# Mutations in an antibody Fv against a DUF6194 domain-containing protein

The target is a DUF6194 domain-containing protein, or possibly one domain of it. Its site consists mostly of loops, with adjoining strand and helix residues, and mixes hydrophobic surfaces with charged side chains.

Target sequence: MTIAEIITMLQELDGTLVWRPGPGDGSPEIAWGDVFCYYAPDQVVPATGQPFATIVVKDYPGDDRSRLDRPDTFRVNVAAGRQEFIDRLGRQPRDAEPPGTDPSRSDTVMAHPVYGELGWLAVVNPGRRTEADVRALIRKAHSSARNRWQRRTVPRH

Starting Fv: VH: EVQLVQSGAEVKKPGESLKISCKGSGYTFTDYSVGWVRQMPGKGLEWMGMILAQFDRKRYSEKFKVQVTISADKSISTAYLQWSSLKASDTAMYYCARSTKGHTGEFDYWGQGTLVTVSS VL: DIVMTQTPLSLSVTPGQPASISCRSSQSLLNLLGQLVLHWYLQKPGQSPQLLIYEASKRASGVPDRFSGSGSGTDFTLKISRVEAEDVGVYYCMQFFDDPATFGQGTKVEIK

Backbone model:
Amino acid sequence: MTIAEIITMLQELDGTLVWRPGPGDGSPEIAWGDVFCYYAPDQVVPATGQPFATIVVKDYPGDDRSRLDRPDTFRVNVAAGRQEFIDRLGRQPRDAEPPGTDPSRSDTVMAHPVYGELGWLAVVNPGRRTEADVRALIRKAHSSARNRWQRRTVPRH
Amino acid sequence: EVQLVQSGAEVKKPGESLKISCKGSGYTFTDYSVGWVRQMPGKGLEWMGMILAQFDRKRYSEKFKVQVTISADKSISTAYLQWSSLKASDTAMYYCARSTKGHTGEFDYWGQGTLVTVSS
Amino acid sequence: DIVMTQTPLSLSVTPGQPASISCRSSQSLLNLLGQLVLHWYLQKPGQSPQLLIYEASKRASGVPDRFSGSGSGTDFTLKISRVEAEDVGVYYCMQFFDDPATFGQGTKVEIK
Repeated sequence: MTIAEIITMLQELDGTLVWRPGPGDGSPEIAWGDVFCYYAPDQVVPATGQPFATIVVKDYPGDDRSRLDRPDTFRVNVAAGRQEFIDRLGRQPRDAEPPGTDPSRSDTVMAHPVYGELGWLAVVNPGRRTEADVRALIRKAHSSARNRWQRRTVPRH
Repeated sequence: EVQLVQSGAEVKKPGESLKISCKGSGYTFTDYSVGWVRQMPGKGLEWMGMILAQFDRKRYSEKFKVQVTISADKSISTAYLQWSSLKASDTAMYYCARSTKGHTGEFDYWGQGTLVTVSS
Repeated sequence: DIVMTQTPLSLSVTPGQPASISCRSSQSLLNLLGQLVLHWYLQKPGQSPQLLIYEASKRASGVPDRFSGSGSGTDFTLKISRVEAEDVGVYYCMQFFDDPATFGQGTKVEIK
């Protein structure tokens, strides 16, 4: 899968904002060139809260084990949630990472190297093995983000 | 200069309704979210919720979601916090605060507070 | 909800001496933009809270350089290099990594 293909799929999801940080928008410079996807039906980047999916093309301080500074390398990150994390990896998000785990391995559904403890999954350079998984994970994360948005924005009386 | 000016102190009885206000000035009100923070007597700070008036985008803490209504009137740059039926446990100081345009949600300007006293 | 735990809950400091306040979160506050979503506020006696430090280490406008913040992941520290009389009040850490925003219990700072 290419970055452009993933962006196209994200843009087709109802109420989704695909944000590409750049100069003058208040974002940190390290984030420029990356993609951050929110459920935001009004198309305004939320001042707080997290995206449900991201595409990153470089290493970050404290998040460099995927070795994204390699040529033509990117990682798709998805807020899968606890149950989906368990279903995919056969362990709890806060369980110890298996011995010999290589977060730089391509085309493999893995725990996010930093946010795995919060139920995030990641795929470096999705290919034939993981394309269907990436699509399914993104759709589920979008549905969860929409449900959270609905619960937060409507008072119950 | 940026200012958030809140309505005056209120003394109420249980079961009464109340709407308190927070008027923003010195900035484009619709560009920033306004949050509401409760401080019970002798206690710390609790986030209640916030509103971005441009799109009527509201978010509530689950604790307060059924207890209060957050609203705004962008034509007069004013946010509101409202109870339909006050309880004695609603006695507190209520602050409004402006969130920055950044992505980390810090509150850079605060109103002076509105003291709400609910007693029989 | 993300639990924020401050220590100590009270400090009594001789003027001109340093002070240090710890804040711990029940989960990492590092967001996907690489920012630490941890802020510090001071509430002076009889006043509204005021922003001191945002994103763990950045001083708000007008805040003296004797205030500094540091931390990573779940452990955060506010330091005052030389406490002055005007620094009296209650210090709160706050996370807004996720809803609801949550505050620490507060640390009351007094002058001996």

All structures and changes in binding described here are computed, not measured. Antibody residues are marked HC (heavy chain) or LC (light chain) and numbered sequentially along each chain.

## LC p.Asp98Glu

LC Asp98, in CDR-L3, forms a salt bridge with target Arg152. Lengthening it to glutamate seems to diminish predicted affinity, so the starting Fv remains the working design. Glutamate makes no stable target contact despite having the same charge, which suggests that the bridge depends on aspartate's shorter reach.

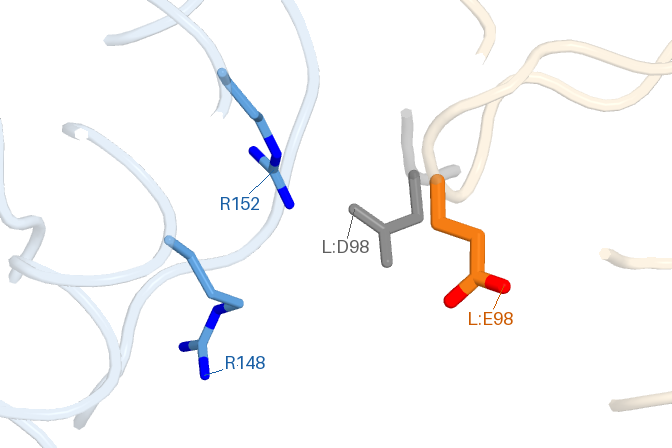
LC p.Asp98Glu, with the old side chain in gray, the new one in orange, and target Arg148 and Arg152 in blue. The close-ups each come from a single predicted structure, whose polar contacts are dashed; some don't hold up in repeat predictions, and the text doesn't count them.

## LC p.Leu33Tyr

LC Leu33, in CDR-L1, rests against target Trp19, Pro28 and Phe36. With tyrosine here, predicted binding drops sharply, and leucine stays. The complex cannot be modelled reliably, so new contacts are unknown. The larger, hydroxyl-bearing ring may not fit this hydrophobic cluster.

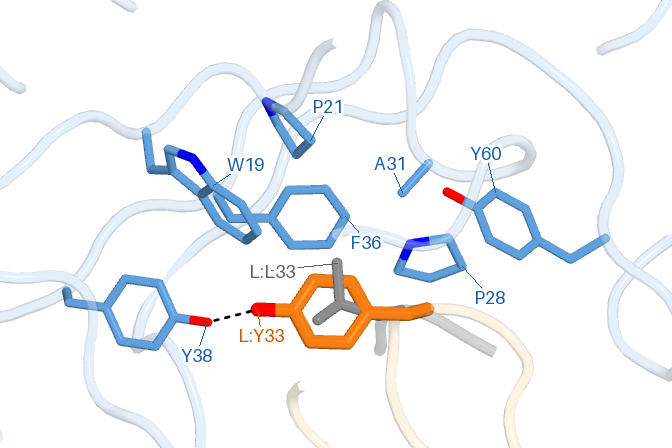
LC p.Leu33Tyr among target residues including Trp19, Pro28 and Phe36.

## HC p.Gly102Pro

HC Gly102, in CDR-H3, only grazes target Ala47. Predicted affinity after mutation to proline is greatly reduced, and glycine is kept. No dependable bound arrangement emerges. Proline restricts the backbone and may exclude a loop shape that glycine permits.

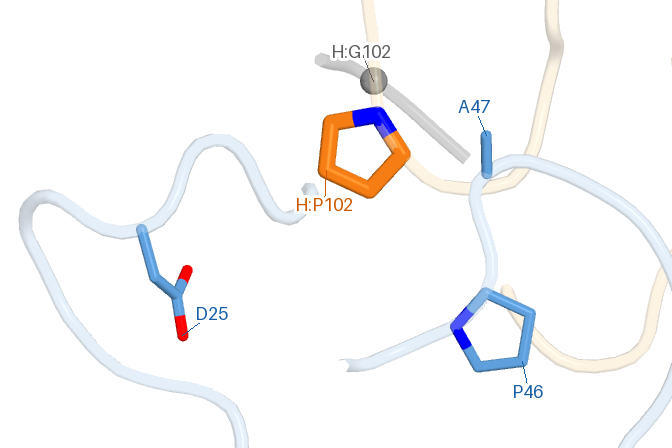
HC p.Gly102Pro with target Asp25, Pro46 and Ala47.

## HC p.Phe55Leu

HC Phe55, in CDR-H2, lies against target Asp42 and Val44. Leucine seems to leave modelled affinity intact and is not adopted. It touches the same residues, suggesting that this contact does not need an aromatic ring.

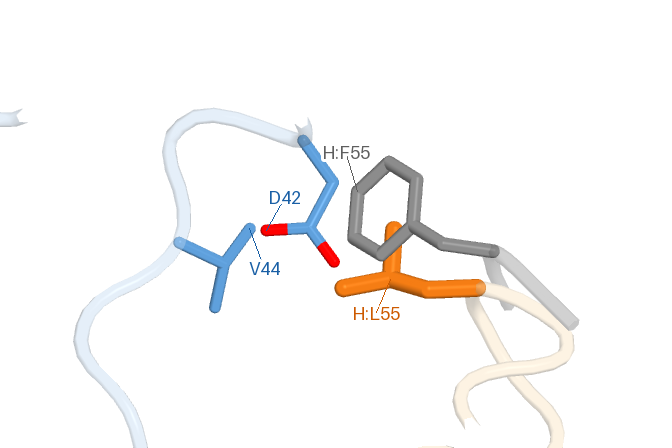
HC p.Phe55Leu beside target Asp42 and Val44.

## HC p.Phe55Val

This design places valine where HC Phe55 meets target Asp42 and Val44. Predicted binding rises markedly, and this becomes the working design. Valine keeps both contacts, while the LC Leu32 backbone gains a hydrogen bond to target Gln50. A short, β-branched side chain may let the Fv settle in a way that phenylalanine and leucine do not, though the local contacts alone do not explain the gain.

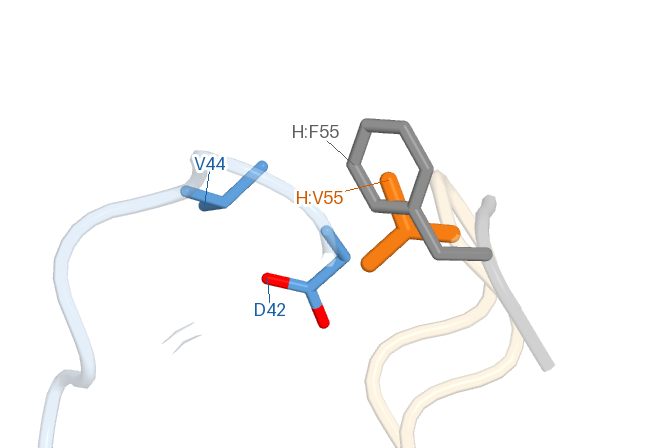
HC p.Phe55Val beside target Asp42 and Val44.

## HC p.Ser33Tyr

HC Ser33, in CDR-H1, has no lasting contact with the target. Computed affinity after mutation to tyrosine is reduced, so serine stays. Tyrosine reaches target Ala47 and HC His103 meets target Val45, but LC Asp99 loses its salt bridge to target Arg152. The added bulk may shift the interface at a cost that the new contacts do not repay.

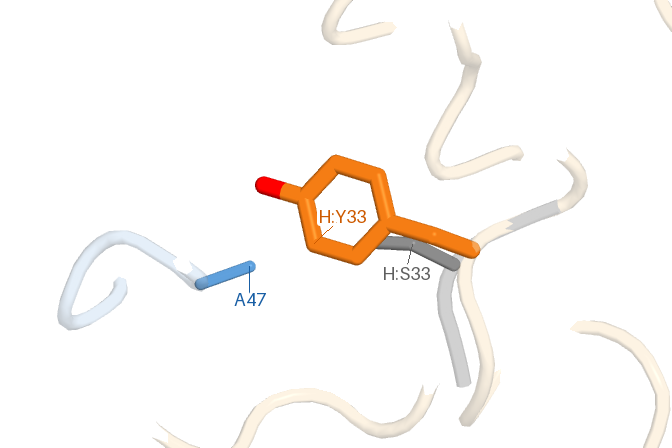
HC p.Ser33Tyr with target Ala47.

## LC p.Phe97Trp

LC Phe97, in CDR-L3, sits against target Gln50 and Leu118, and its backbone hydrogen-bonds to that glutamine. Tryptophan seems to enhance predicted affinity and joins the working design. It preserves these interactions and also reaches target Tyr115. The broader ring probably covers this surface more fully, offsetting any cost from the accompanying loss of the salt bridge between LC Asp99 and target Arg152.

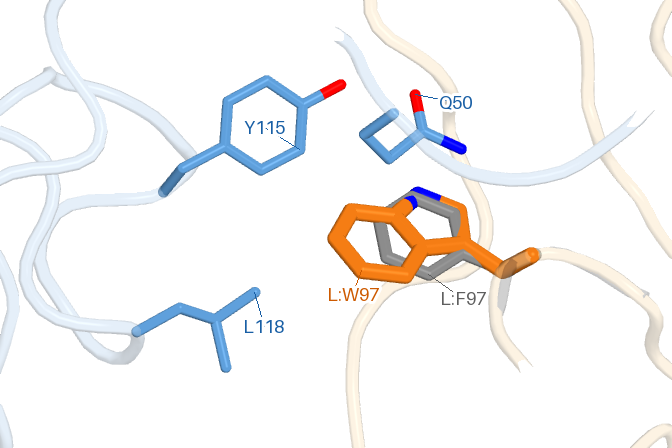
LC p.Phe97Trp with target Gln50, Tyr115 and Leu118.

## HC p.His103Gln

HC His103, in CDR-H3, leans on target Trp19. Given glutamine, predicted binding stays level, and histidine is retained. Glutamine also contacts target Trp19, while LC Leu33 picks up target Ala31. The imidazole ring appears dispensable for covering the tryptophan.

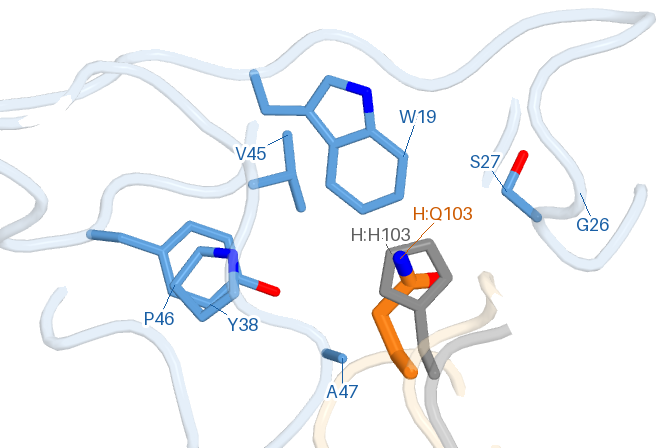
HC p.His103Gln with target residues including Trp19, Val45 and Pro46.

## LC p.Gly34Arg

LC Gly34, in CDR-L1, makes only marginal contact with target Tyr60. Modelled affinity after mutation to arginine is improved, and the mutation is carried forward. Arginine extends against target Ile30, Tyr60 and Asp63, forming a salt bridge with the aspartate. These additions probably outweigh any repulsion from nearby target Arg75.

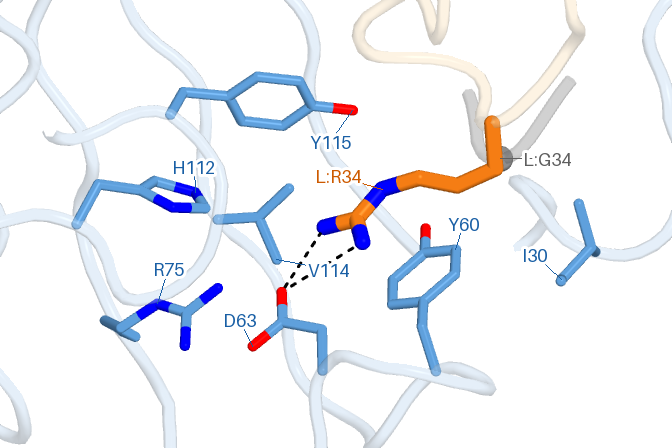
LC p.Gly34Arg with target residues including Ile30, Tyr60, Asp63 and Arg75.

## HC p.His103Leu

In the current working design, HC His103 touches target Trp19 and also hydrogen-bonds to the backbone of target Pro46. Leucine is predicted to leave affinity about the same and is not adopted. It contacts target Trp19 and Ser27 but cannot make the side-chain hydrogen bond. Either that bond contributes little or nonpolar contact makes up for it.

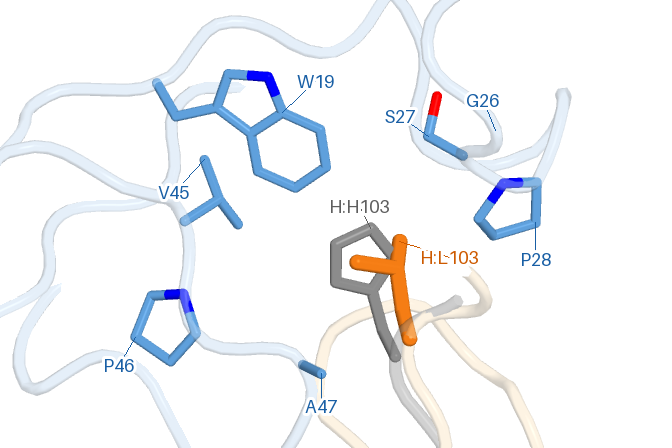
HC p.His103Leu with target residues including Trp19, Ser27 and Pro46.

## LC p.Trp97Leu

LC Trp97 now lies against target Gln50 and Leu118 and retains its backbone hydrogen bond to the glutamine. With leucine in its place, computed binding drops steeply, so tryptophan stays. The hydrogen bond survives, but the side-chain contacts disappear. The order of tryptophan, then phenylalanine, then leucine suggests that this position rewards a broad aromatic surface.

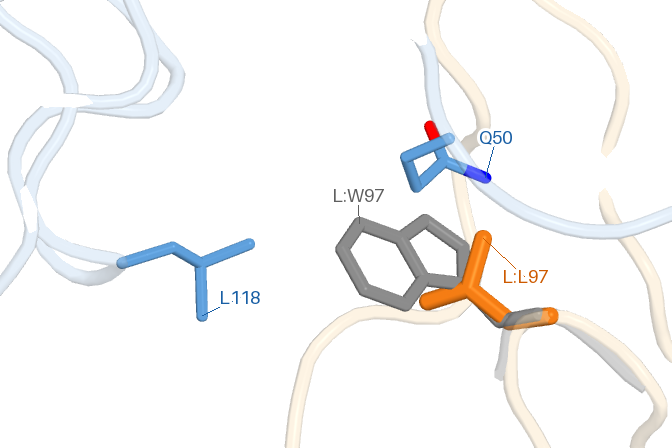
LC p.Trp97Leu with target Gln50 and Leu118.

## LC p.Phe96Tyr

LC Phe96, in CDR-L3, rests on target Thr48. Predicted affinity after mutation to tyrosine is essentially unchanged, and phenylalanine remains. The new ring keeps that contact, and HC His103 gains one with target Val45. The hydroxyl appears tolerated without finding a target partner.

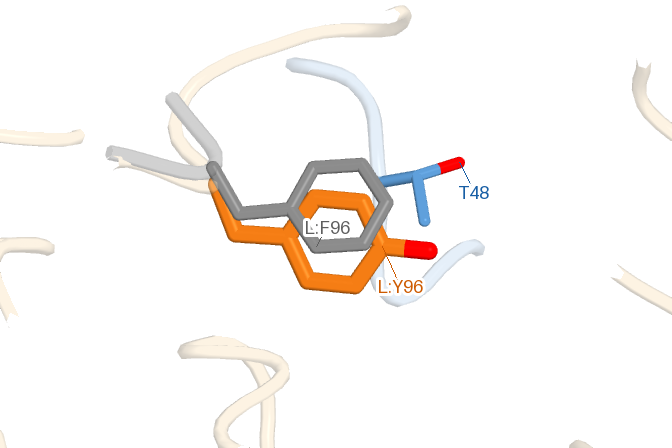
LC p.Phe96Tyr beside target Thr48.

## LC p.Asp99Gln

LC Asp99, in CDR-L3, lies along target Arg152 and hydrogen-bonds to it through the antibody backbone. Given glutamine, modelled binding holds level, and aspartate is kept. Both interactions persist. Elsewhere, HC Arg59 trades its hydrogen bond to target Thr48 for contacts with target Trp149 and Arg152, and HC His103 meets target Val45. The charge probably matters little because the working design already lacks a salt bridge at this position.

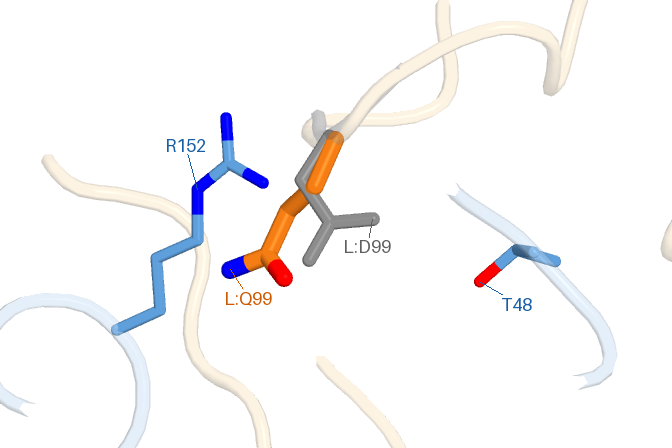
LC p.Asp99Gln with target Thr48 and Arg152.

## LC p.Phe96His

This design substitutes histidine where LC Phe96 touches target Thr48. The mutation seems to leave predicted affinity intact and is not carried forward. Histidine maintains the contact, and HC His103 again reaches target Val45. Phenylalanine, tyrosine and histidine fare alike, suggesting that rings of differing polarity can serve here.

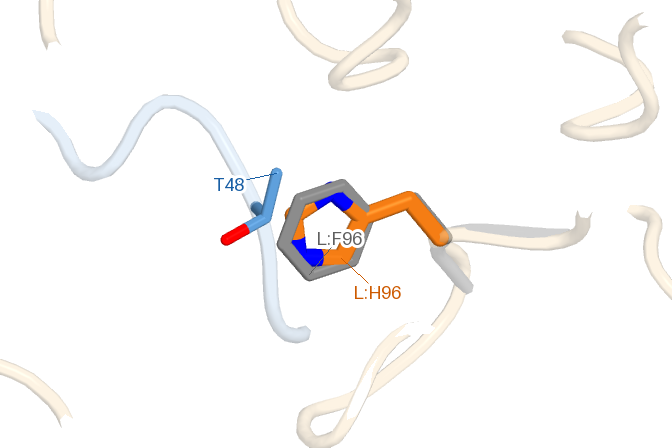
LC p.Phe96His beside target Thr48.

## HC p.Phe55Val with LC p.Gly34Arg/p.Phe97Trp

The best design of the series combines HC p.Phe55Val with LC p.Gly34Arg/p.Phe97Trp. It is predicted to bind far better than the starting Fv, and its interface is modelled with confidence.

Final Fv: VH: EVQLVQSGAEVKKPGESLKISCKGSGYTFTDYSVGWVRQMPGKGLEWMGMILAQVDRKRYSEKFKVQVTISADKSISTAYLQWSSLKASDTAMYYCARSTKGHTGEFDYWGQGTLVTVSS VL: DIVMTQTPLSLSVTPGQPASISCRSSQSLLNLLRQLVLHWYLQKPGQSPQLLIYEASKRASGVPDRFSGSGSGTDFTLKISRVEAEDVGVYYCMQFWDDPATFGQGTKVEIK

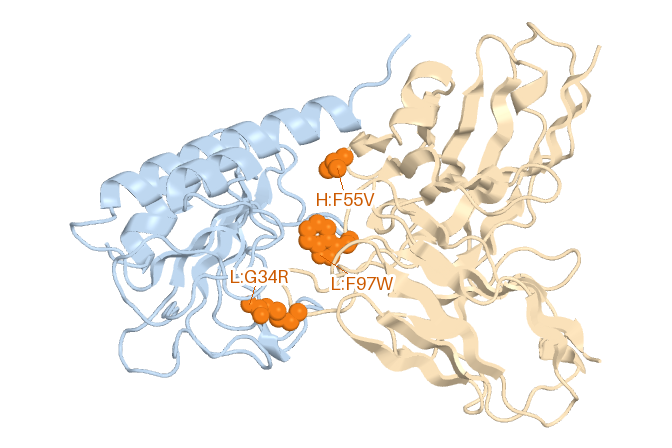
The whole final complex, with the target in pale blue, the Fv in pale orange and the side chains that differ from the start as orange spheres.

## What the predictions favor for this target

CDR-L1 supplies the main hydrophobic contacts. LC Leu32 sits among target Phe36, Gln50, Pro51, Thr54, Tyr115 and Trp120, although no design tests its contribution, and LC Leu33 covers target Trp19, Pro28 and Phe36. Next to them, the predictions favor arginine over glycine at LC 34, within reach of target Asp63.

In CDR-L3, they favor a large aromatic at LC 97, against target Gln50 and Leu118, and aspartate at LC 98, paired with target Arg152. In CDR-H2, they favor compact valine at HC 55, against target Asp42 and Val44, where the unmutated HC Arg57 adds a salt bridge to the aspartate. HC 103, LC 96 and LC 99 accept the alternatives tried without clear gain.

The predictions argue against tyrosine at LC 33 or HC 33, proline in place of HC Gly102, a longer acid at LC 98, and exchanging the ring at LC 97 for leucine.